# Side-chain changes in a minibinder for a Gelidibacter LacI family regulator

The site on this target, a LacI family DNA-binding transcriptional regulator from Gelidibacter, posed a mixed chemical problem. Leucine, methionine and aromatic side chains lay among acidic residues and lysines, so a binder had to cover nonpolar surface while accommodating the charges around it. All structures and effects on binding described here came from prediction, and none was measured in a laboratory.

Target sequence, possibly a single domain of the protein: MHPEAITLKKISRLSGYSVSTVSKALNDKKDISIETRATILNIAKAHNYVPNYYAIALRKQQTKTLALIIPQTSDEFYGQLLSEIQNMTFDLGYRLLVFQSFESIQKEKDCFKIINDGSVNGVLIITTLNNECLIKKLEVENMLPTVLWTLEGEIVDNNLILEETKIYFNQLLDKIF

Starting binder sequence: MIEALKFILKELKAEFRMLFDLAMEARRNGNTEEYEKFKAEAQEVQDRYFEIKARLEEAEEEEEEEAQ

The predicted pose of the binder on its target:
């Protein structure tokens, strides 16, 4: 089958450090001296320590996936927004699911139904519609971090577009983290 | 213990945001080596953040149950 995976408790016994210190050394690089970390890492490596990433993800309910709801990607302006949002999502280490609403309230609702299955950790919705009340209700009902970006005027400066995109993406990060 | 966990989460969030910004700037500057370094460091802080957040949520649930 496979070798039995060593536990933090066994590493603690082998290293002589507390379970808390072992956990910090394997997961937190700033609170532990370089010498202590090296000792613990050598023991963990020698004994094939492999964190159970699937169990950790399920327990934290972190899928590392964001959803973007955007009117349409064929428009040059929305294409630039998509490109920047995808880049920032990739910088985060997350995947991006993209949905097109075509400025339809019903399609926005349908998108929320699709992603309300635990598959995403947060939603950024870009809209030209006056739907703030609806989106806030959907956020609460689905318990899904949601940021609404309503485009009410023309944004004519590409540098301002990049800064606006960063602002809304950071708002989403604040809700997830 | 709950207040200590909240303080740690605040510090981890700030550290993550700084590393995320550094990774983004490295990407925009075409500095692939710095990008990969900062991204990896940000990922480690992100993982630690959620570990501590889960511990805080468990502690808060236990305190609420004992108070009832």
């Amino acid at each position: 089958m496979h070798p039995e995976a060593i536990t933090l408790k066994k590493i603690s016994r082998l290293s002589g450090y507390s379970v808390s210190t072992v956990s910090k050394a394997l997961n937190d690089k700033k609170d532990i001296s370089i010498e202590t970390r090296a000792t613990i890492l050598n023991i963990a490596k020698a004994h094939n320590y492999v964190p159970n990433y699937y169990a950790i993800a399920l327990r934290k309910q972190q899928t590392k996936t964001l959803a973007l709801i955007i009117p349409q990607t064929s428009d040059e302006f929305y294409g630039q927004l998509l490109s920047e949002i995808q880049n920032m999502t990739f910088d985060l280490g997350y995947r991006l699911l993209v949905f097109q609403s075509f400025e339809s309230i019903q399609k926005e609702k349908d998108c929320f139904k699709i992603i309300n299955d635990g598959s995403v950790n947060g939603v950024l919705i870009i809209t030209t519609l006056n739907n703030e009340c609806l989106i806030k209700k959907l956020e609460v009902e689905n318990m899904l971090p949601t940021v609404l970006w309503t485009l009410e005027g023309e944004i004519v400066d590409n540098n301002l577009i990049l800064e606006e995109t960063k602002i809304y993406f950071n708002q989403l990060l604040d809700k997830i983290f | 213990m709950i207040e200590a966990l909240k303080f740690i989460l605040k510090e981890l969030k700030a550290e993550f945001r700084m590393l995320f910004d550094l990774a983004m700037e490295a990407r925009r500057n075409g500095n692939t080596e710095e990008y990969e370094k900062f991204k990896a460091e940000a990922q480690e802080v992100q993982d630690r953040y959620f570990e501590i957040k889960a511990r805080l949520e468990e502690a808060e649930e236990e305190e609420e149950e004992e108070a009832q």

The binder was a 68-residue design with two helices. Each mutant was built on the best design so far, called the current lead, and compared with it.

## The Asp91 region and the flanks of the site

Changing binder Lys39 to Arg, in the second helix, made the modelled interaction stronger. The lysine had hydrogen-bonded to the backbone of target Phe90. Arginine kept that bond and also packed against target Phe90 and Asp91, probably because its broad, flat guanidinium group offered more surface. This mutant became the current lead.

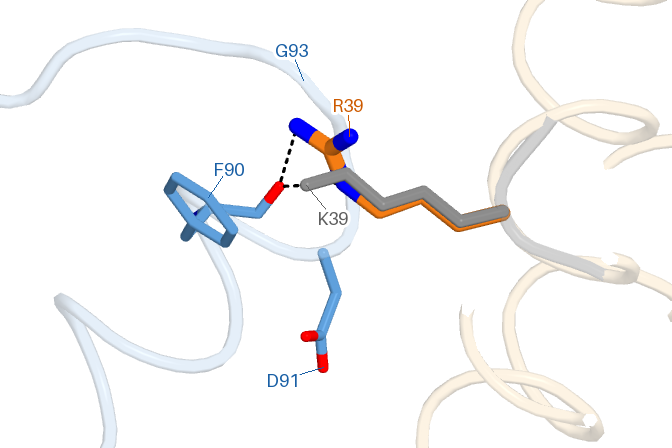
Binder Lys39 to Arg near target Phe90, Asp91 and Gly93, with the old side chain in gray, the new one in orange and target residues in blue. Throughout, dashed lines are the polar contacts of just the one model drawn; the text goes by what most predictions agree on, which may be fewer bonds.

With binder Asp21 to Ser and Lys53 to Tyr, the modelled interaction became much weaker. In the current lead, Asp21 in the first helix had only grazed target Lys166, as had Lys53 in the second helix with target Ile176 and Phe177. The mutant had no reliable predicted placement, and the loss of such marginal contacts did not readily explain this. Both changes were dropped.

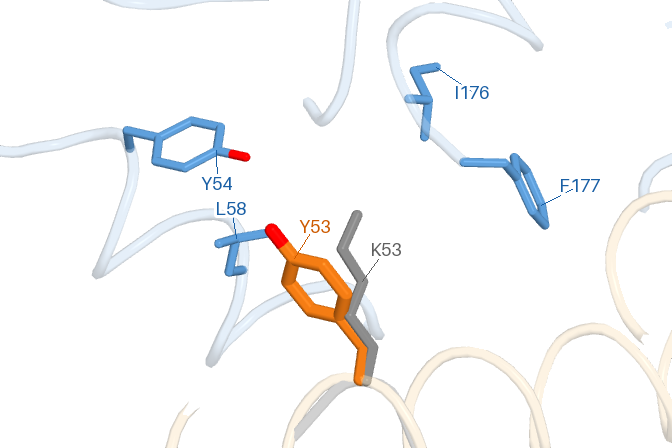
Binder Lys53 to Tyr, overlaid on the earlier pose near target Tyr54, Leu58, Ile176 and Phe177.

## The target's terminal segment and the binder's tail

Binder Arg17 to Lys, together with Glu64 to Ile, weakened the modelled interaction and was not retained. Arg17, in the first helix, had formed a salt bridge with target Asp174 while hydrogen-bonding to and packing against target Asn170. Lysine preserved only the salt bridge, and the binder shifted. Since binder position 64 had no steady contact in either form, the lost contact with Asn170 was the likelier cause.

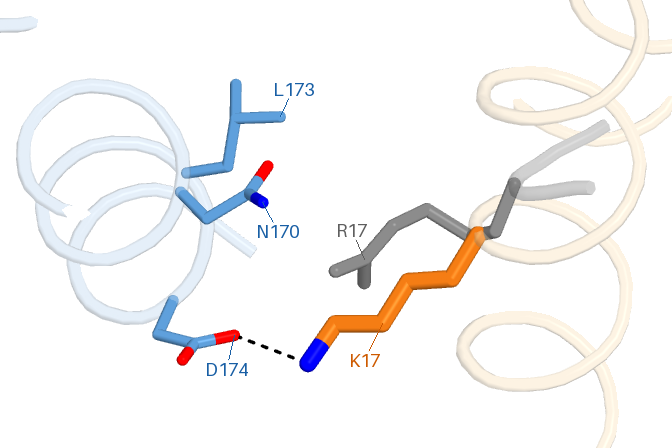
Binder Arg17 to Lys beside target Asn170, Leu173 and Asp174.

Binder Glu64 to Pro and Ala67 to Thr left the modelled interaction essentially unchanged. Both positions lay at the far end of the second helix and made no lasting contact with the target before or after, which probably explained why even proline was tolerated. The current lead stood.

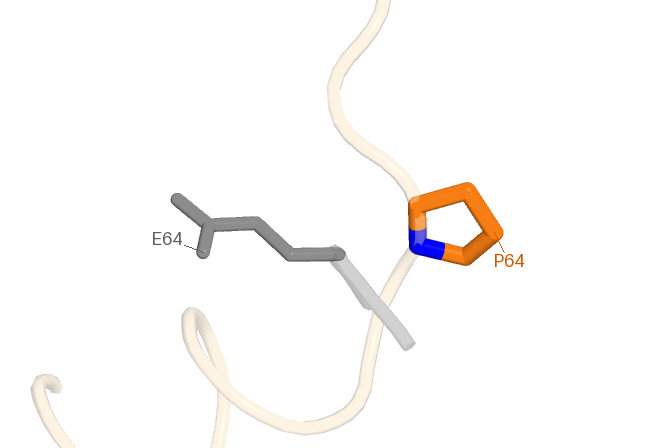
Binder Glu64 to Pro, with no target residue close enough to be drawn.

The modelled interaction grew stronger with binder Arg17 to Phe and Gln68 to Asn. Phenylalanine gave up the arginine's hydrogen bond and salt bridge, but still packed on target Asn170 and now reached target Leu173. Nearby, binder Phe16 also gained contact with Leu173, and binder Lys13 added packing and a backbone hydrogen bond with target Asp174. The terminal residue 68 stayed clear of the target, so the gain plausibly reflected nonpolar packing at position 17, although that change was not tested alone. Both changes entered the current lead.

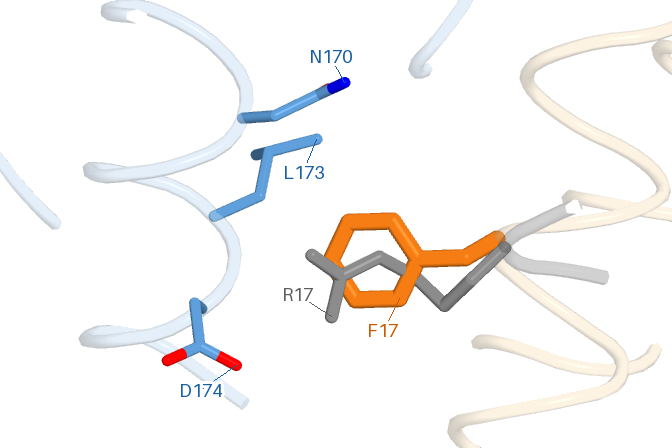
Binder Arg17 to Phe beside target Asn170, Leu173 and Asp174.

Binder Phe17 to Met with Glu58 to Pro made the modelled interaction much weaker, and the pair was discarded. No dependable pose emerged. Flexible methionine may have failed to reproduce the ring's packing on target Asn170 and Leu173. Glu58 had no steady target contact, but proline lacks a backbone hydrogen-bond donor and could have disturbed the second helix, so the cause remained ambiguous.

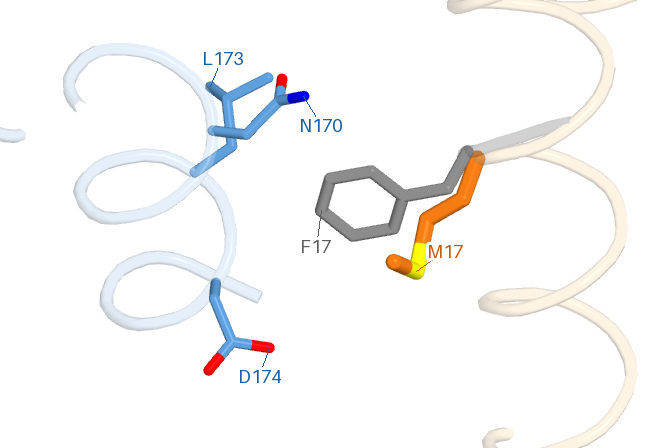
Binder Phe17 to Met, overlaid on the earlier pose near target Asn170, Leu173 and Asp174.

Changing binder Lys13 to Trp and Lys53 to Phe weakened the modelled interaction sharply. Lys13, in the first helix, had engaged target Asp174 through a salt bridge and a backbone hydrogen bond, and had packed on it and on target Phe177. Lys53 had merely sat near the like charge of target Lys60. Tryptophan could not supply the salt bridge, a possible reason why the mutant could not be placed with confidence, though a role for Phe53 was not excluded. Neither change was kept.

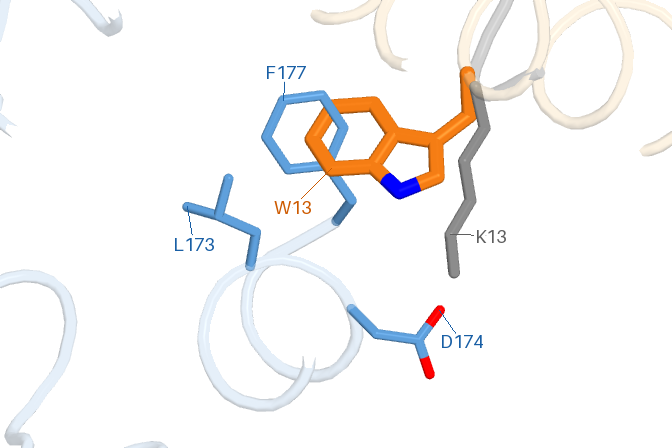
Binder Lys13 to Trp, overlaid on the earlier pose near target Leu173, Asp174 and Phe177.

## The surface around Leu92 and Asp91

Binder Gln43 to Leu and Arg55 to Leu, both in the second helix, made no appreciable difference to the modelled interaction. Gln43 had only brushed target Asp91, Leu92 and Gly93, whereas leucine packed on Leu92. However, the binder moved, and its Gln46 lost a hydrogen bond to target Tyr94 and packing on target Phe177, which may have offset the gain. Position 55 remained off the interface, and the current lead was retained.

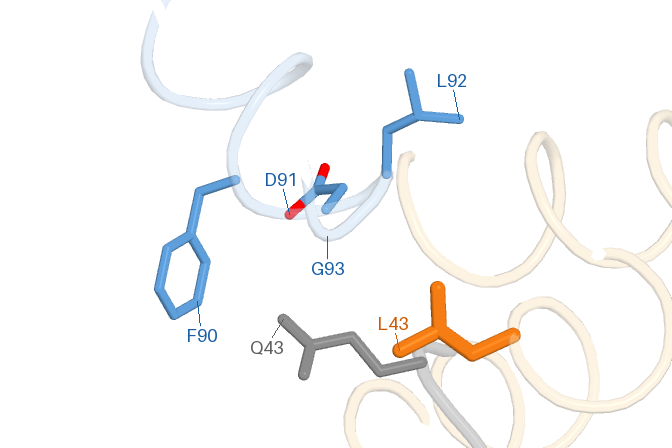
Binder Gln43 to Leu beside target Phe90, Asp91, Leu92 and Gly93.

A much weaker modelled interaction followed binder Phe16 to Leu and Phe20 to Asp. In the middle of the first helix, Phe16 had packed on target Leu92, Leu173 and Phe177, while Phe20 had covered target Met88, Asp91, Leu92, Phe169 and Leu173. The mutant yielded no credible pose and was set aside. Aspartate was probably a poor match, because it would bring a negative charge into a mostly nonpolar patch beside Asp91.

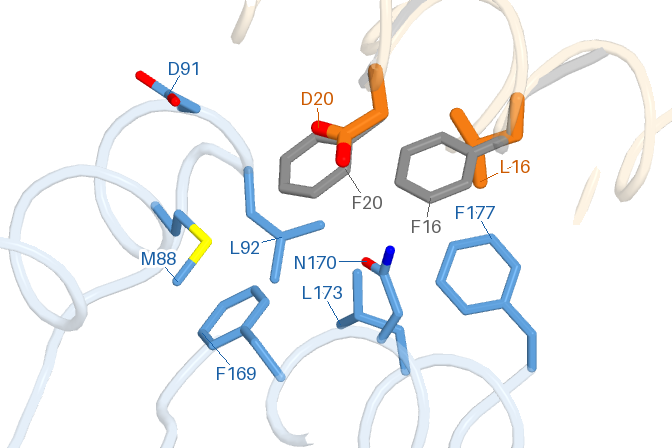
Binder Phe20 to Asp and Phe16 to Leu, overlaid on the earlier pose near target Met88, Asp91, Leu92, Phe169, Leu173 and Phe177.

Binder Tyr35 to Phe, on its own, greatly weakened the modelled interaction. From the second helix, the tyrosine had both packed against and hydrogen-bonded to target Asp91. Removing just its hydroxyl left no trustworthy placement, suggesting that this bond helped to position the binder. Tyrosine was kept.

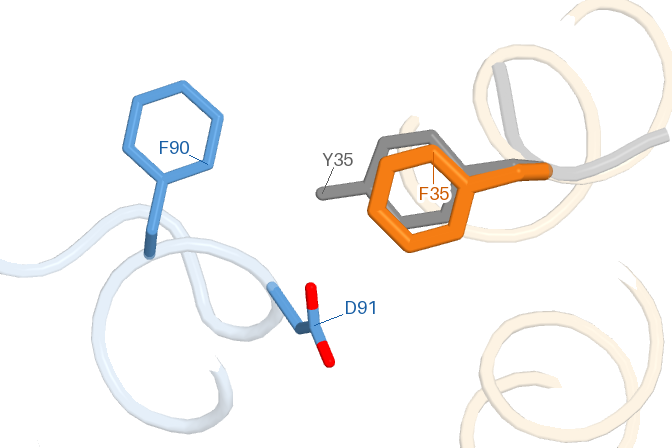
Binder Tyr35 to Phe, overlaid on the earlier pose near target Phe90 and Asp91.

Tested alone, binder Phe16 to Leu made the modelled interaction weaker and was not adopted. The smaller side chain still met target Phe177 but no longer reached Leu92 or Leu173. Binder Lys13 gained a hydrogen bond to the Phe177 backbone, while binder Phe17, Arg27 and Arg39 lost contacts with target Asn170, Glu84 and Asp91, respectively. The decline was milder than in the double mutant, implying that Phe20 to Asp had added damage of its own.

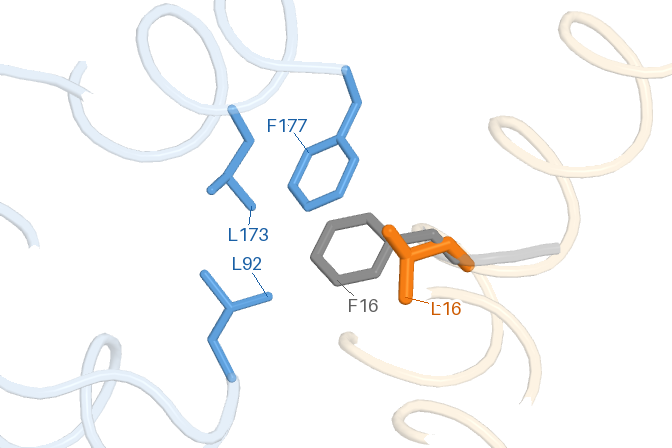
Binder Phe16 to Leu beside target Leu92, Leu173 and Phe177.

With binder Phe20 to Asn and Gln46 to Leu, the modelled interaction was far weaker, and the current lead stood. Small, polar asparagine held none of the ring's contacts. Leucine at 46, in the second helix, still packed on target Phe177 but could not form the glutamine's hydrogen bonds to target Tyr94 and the Leu92 backbone. The binder shifted and its Arg55 met target Tyr53, while its Arg39 lost target Phe90 and its Asp47 lost the salt bridge to target Lys64. Uncovering the patch beneath Phe20 was probably the larger cost.

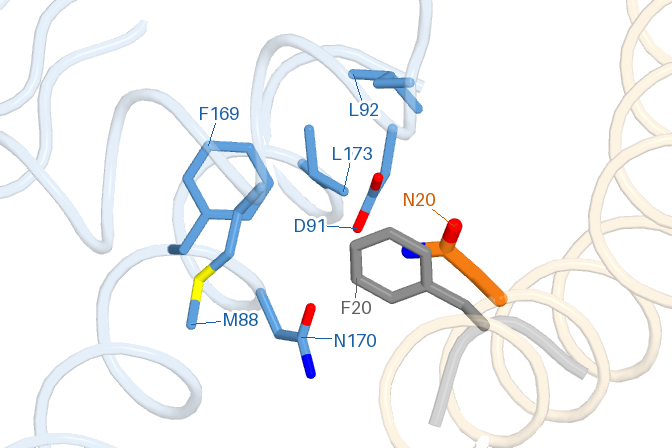
Binder Phe20 to Asn near target Met88, Asp91, Leu92, Phe169 and Leu173.

## The face from Glu163 to Phe177 and the neighbouring loops

Binder Phe17 to Asn and Ala54 to Leu also produced a much weaker modelled interaction and were dropped. The binder adopted a different pose, in which Asn17 hydrogen-bonded to the backbone of target Glu163 and packed on Lys166, instead of lying on Asn170 and Leu173. Position 54 made no steady target contact either way. The result was consistent with a need for a large packing surface at position 17.

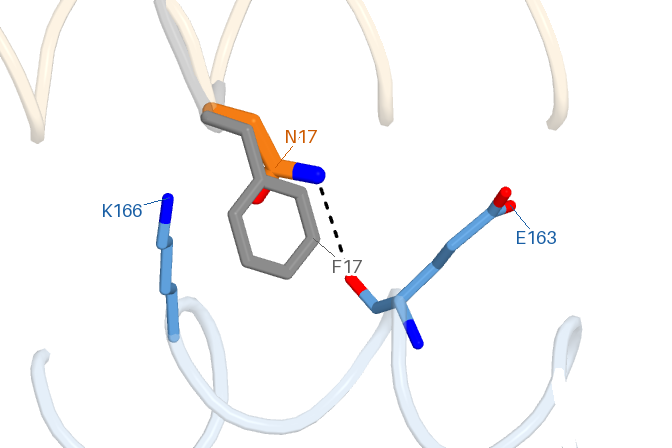
Binder Phe17 to Asn near target Glu163 and Lys166.

The modelled interaction held level when binder Glu25 was changed to Asp. This first-helix position kept its negative charge, and neither side chain touched the target consistently, so shortening it apparently cost nothing. The current lead kept glutamate.

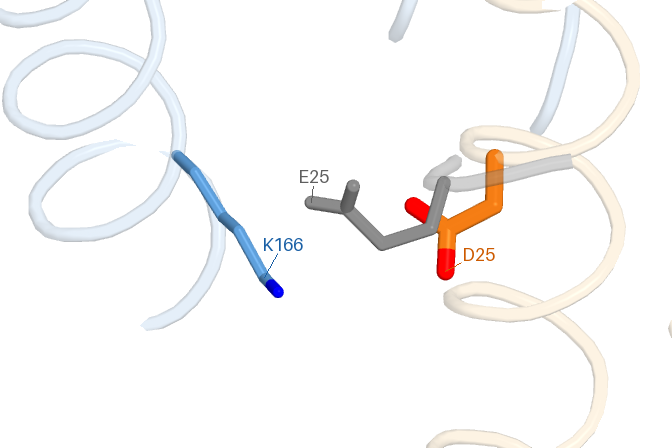
Binder Glu25 to Asp near target Lys166.

Binder Lys13 to Glu with Gln46 to Phe left the modelled interaction much weaker, with no reliable pose. Glutamate would have faced target Asp174 with a like charge where there had been a salt bridge, and phenylalanine could not make the glutamine's hydrogen bonds to target Leu92 and Tyr94. Charge repulsion was a plausible cause, but the effects were not separated. Neither change was carried forward.

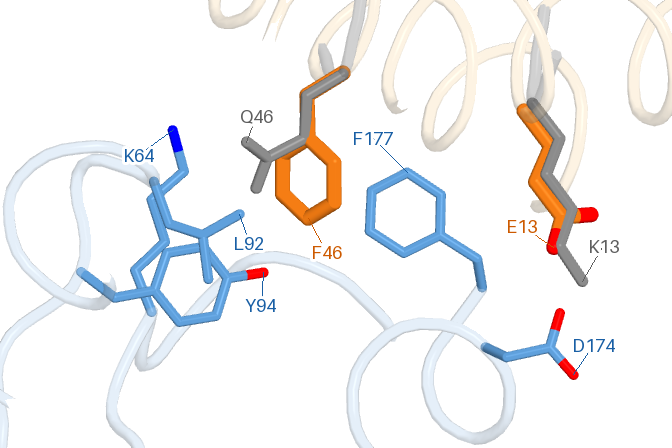
Binder Gln46 to Phe and Lys13 to Glu, overlaid on the earlier pose near target Lys64, Leu92, Tyr94, Asp174 and Phe177.

Binder Gln46 to Ala and Ala54 to Pro had little net effect on the modelled interaction, and the current lead remained. Alanine retained only the packing on target Phe177, and Pro54 stayed off the target. Binder Arg39 lost its hydrogen bond to the target Asp91 backbone, but binder Gln43 formed one and packed on Leu92, while binder Phe17 gained contact with Asp174. The hydrogen bonds of Gln46 thus appeared dispensable, pointing further toward positions 20 and 13 in the earlier paired losses. Proline, too, was evidently tolerated at this point in the helix.

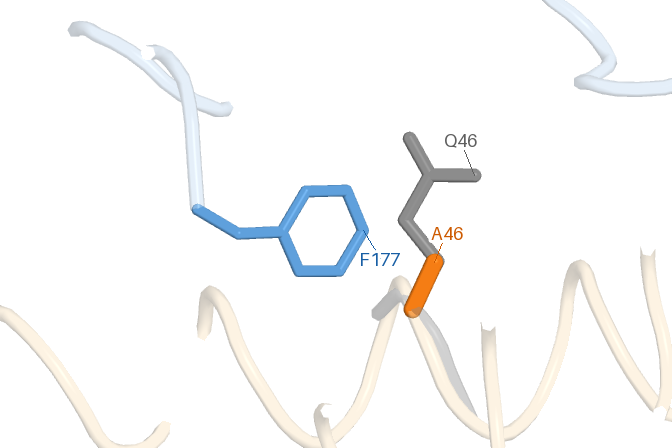
Binder Gln46 to Ala beside target Phe177.

Binder Met24 to Val and Gln46 to Arg strengthened the modelled interaction. Met24, in the first helix, had packed on target Met88 and Lys166, whereas valine only skimmed Met88 and Asp91. Arg46 kept the bond to the target Leu92 backbone and the packing on Tyr94 and Phe177, but lost the Tyr94 hydrogen bond and sat near the like charge of target Lys64. These local contacts did not explain the gain. It may have come from an accompanying shift, in which binder Glu25 formed a salt bridge with target Lys166, binder Arg28 bonded to the target Leu162 backbone, and binder Phe17 packed on target Asp174. Neither change could be credited alone, and both joined the current lead.

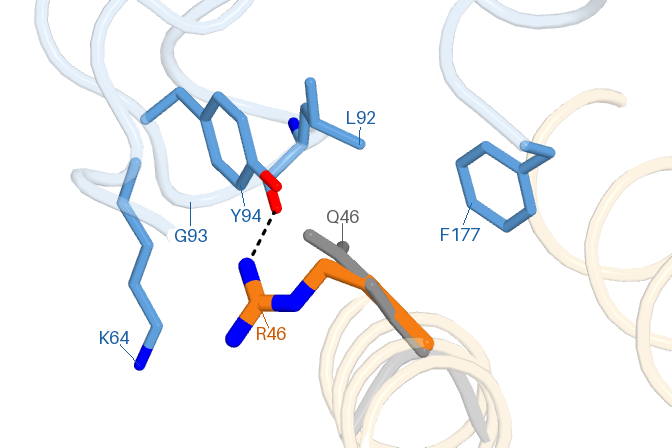
Binder Gln46 to Arg among target Lys64, Leu92, Gly93, Tyr94 and Phe177.

After binder Leu56 to Lys and Glu57 to Phe, both in the second helix, the modelled interaction was about as strong as before. Position 57 traded a salt bridge with target Lys60 for packing on target Ala55 and Leu58 as the binder shifted, apparently an even exchange. Position 56 had no steady contact in either form, and the changes were not kept.

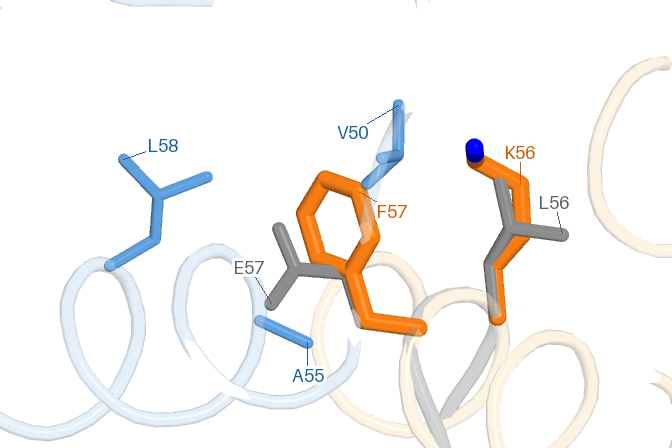
Binder Glu57 to Phe and Leu56 to Lys near target Val50, Ala55 and Leu58.

## The interface as a whole

The best design carried Arg17 to Phe, Met24 to Val, Lys39 to Arg, Gln46 to Arg and Gln68 to Asn. Its modelled interaction was much stronger than that of the starting binder, and its interface was predicted with confidence.

Final binder sequence: MIEALKFILKELKAEFFMLFDLAVEARRNGNTEEYEKFRAEAQEVRDRYFEIKARLEEAEEEEEEEAN

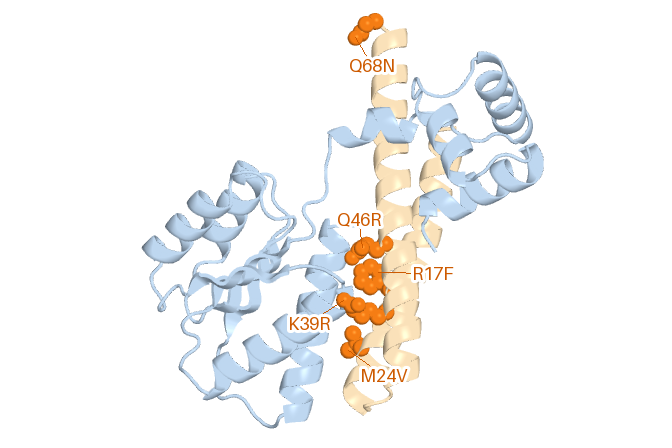
The final complex, with the target in pale blue, the binder in pale orange and side chains that differ from the start as orange spheres.

The predictions favored an aromatic centre, with binder Phe16, Phe17 and Phe20 covering the target surface formed by Met88, Leu92, Phe169, Asn170, Leu173 and Phe177. Around it, they favored a hydroxyl-bearing Tyr35 directed at target Asp91, arginine at 39 against target Phe90 and Asp91, and a positive Lys13 beside target Asp174. Valine at 24 and arginine at 46 were favored as a pair. Binder Arg27 and Arg28 met target acids, Asp21 and Glu25 met target Lys166, and Tyr49 and Phe50 packed on target Phe177, although the individual importance of these contacts was not established.

The predictions argued against shrinking Phe16 or removing the Tyr35 hydroxyl. On the less direct evidence of paired changes, they also disfavored small polar residues at 17 or 20 and glutamate or tryptophan at 13. Changes confined to the far end of the second helix offered no predicted gain.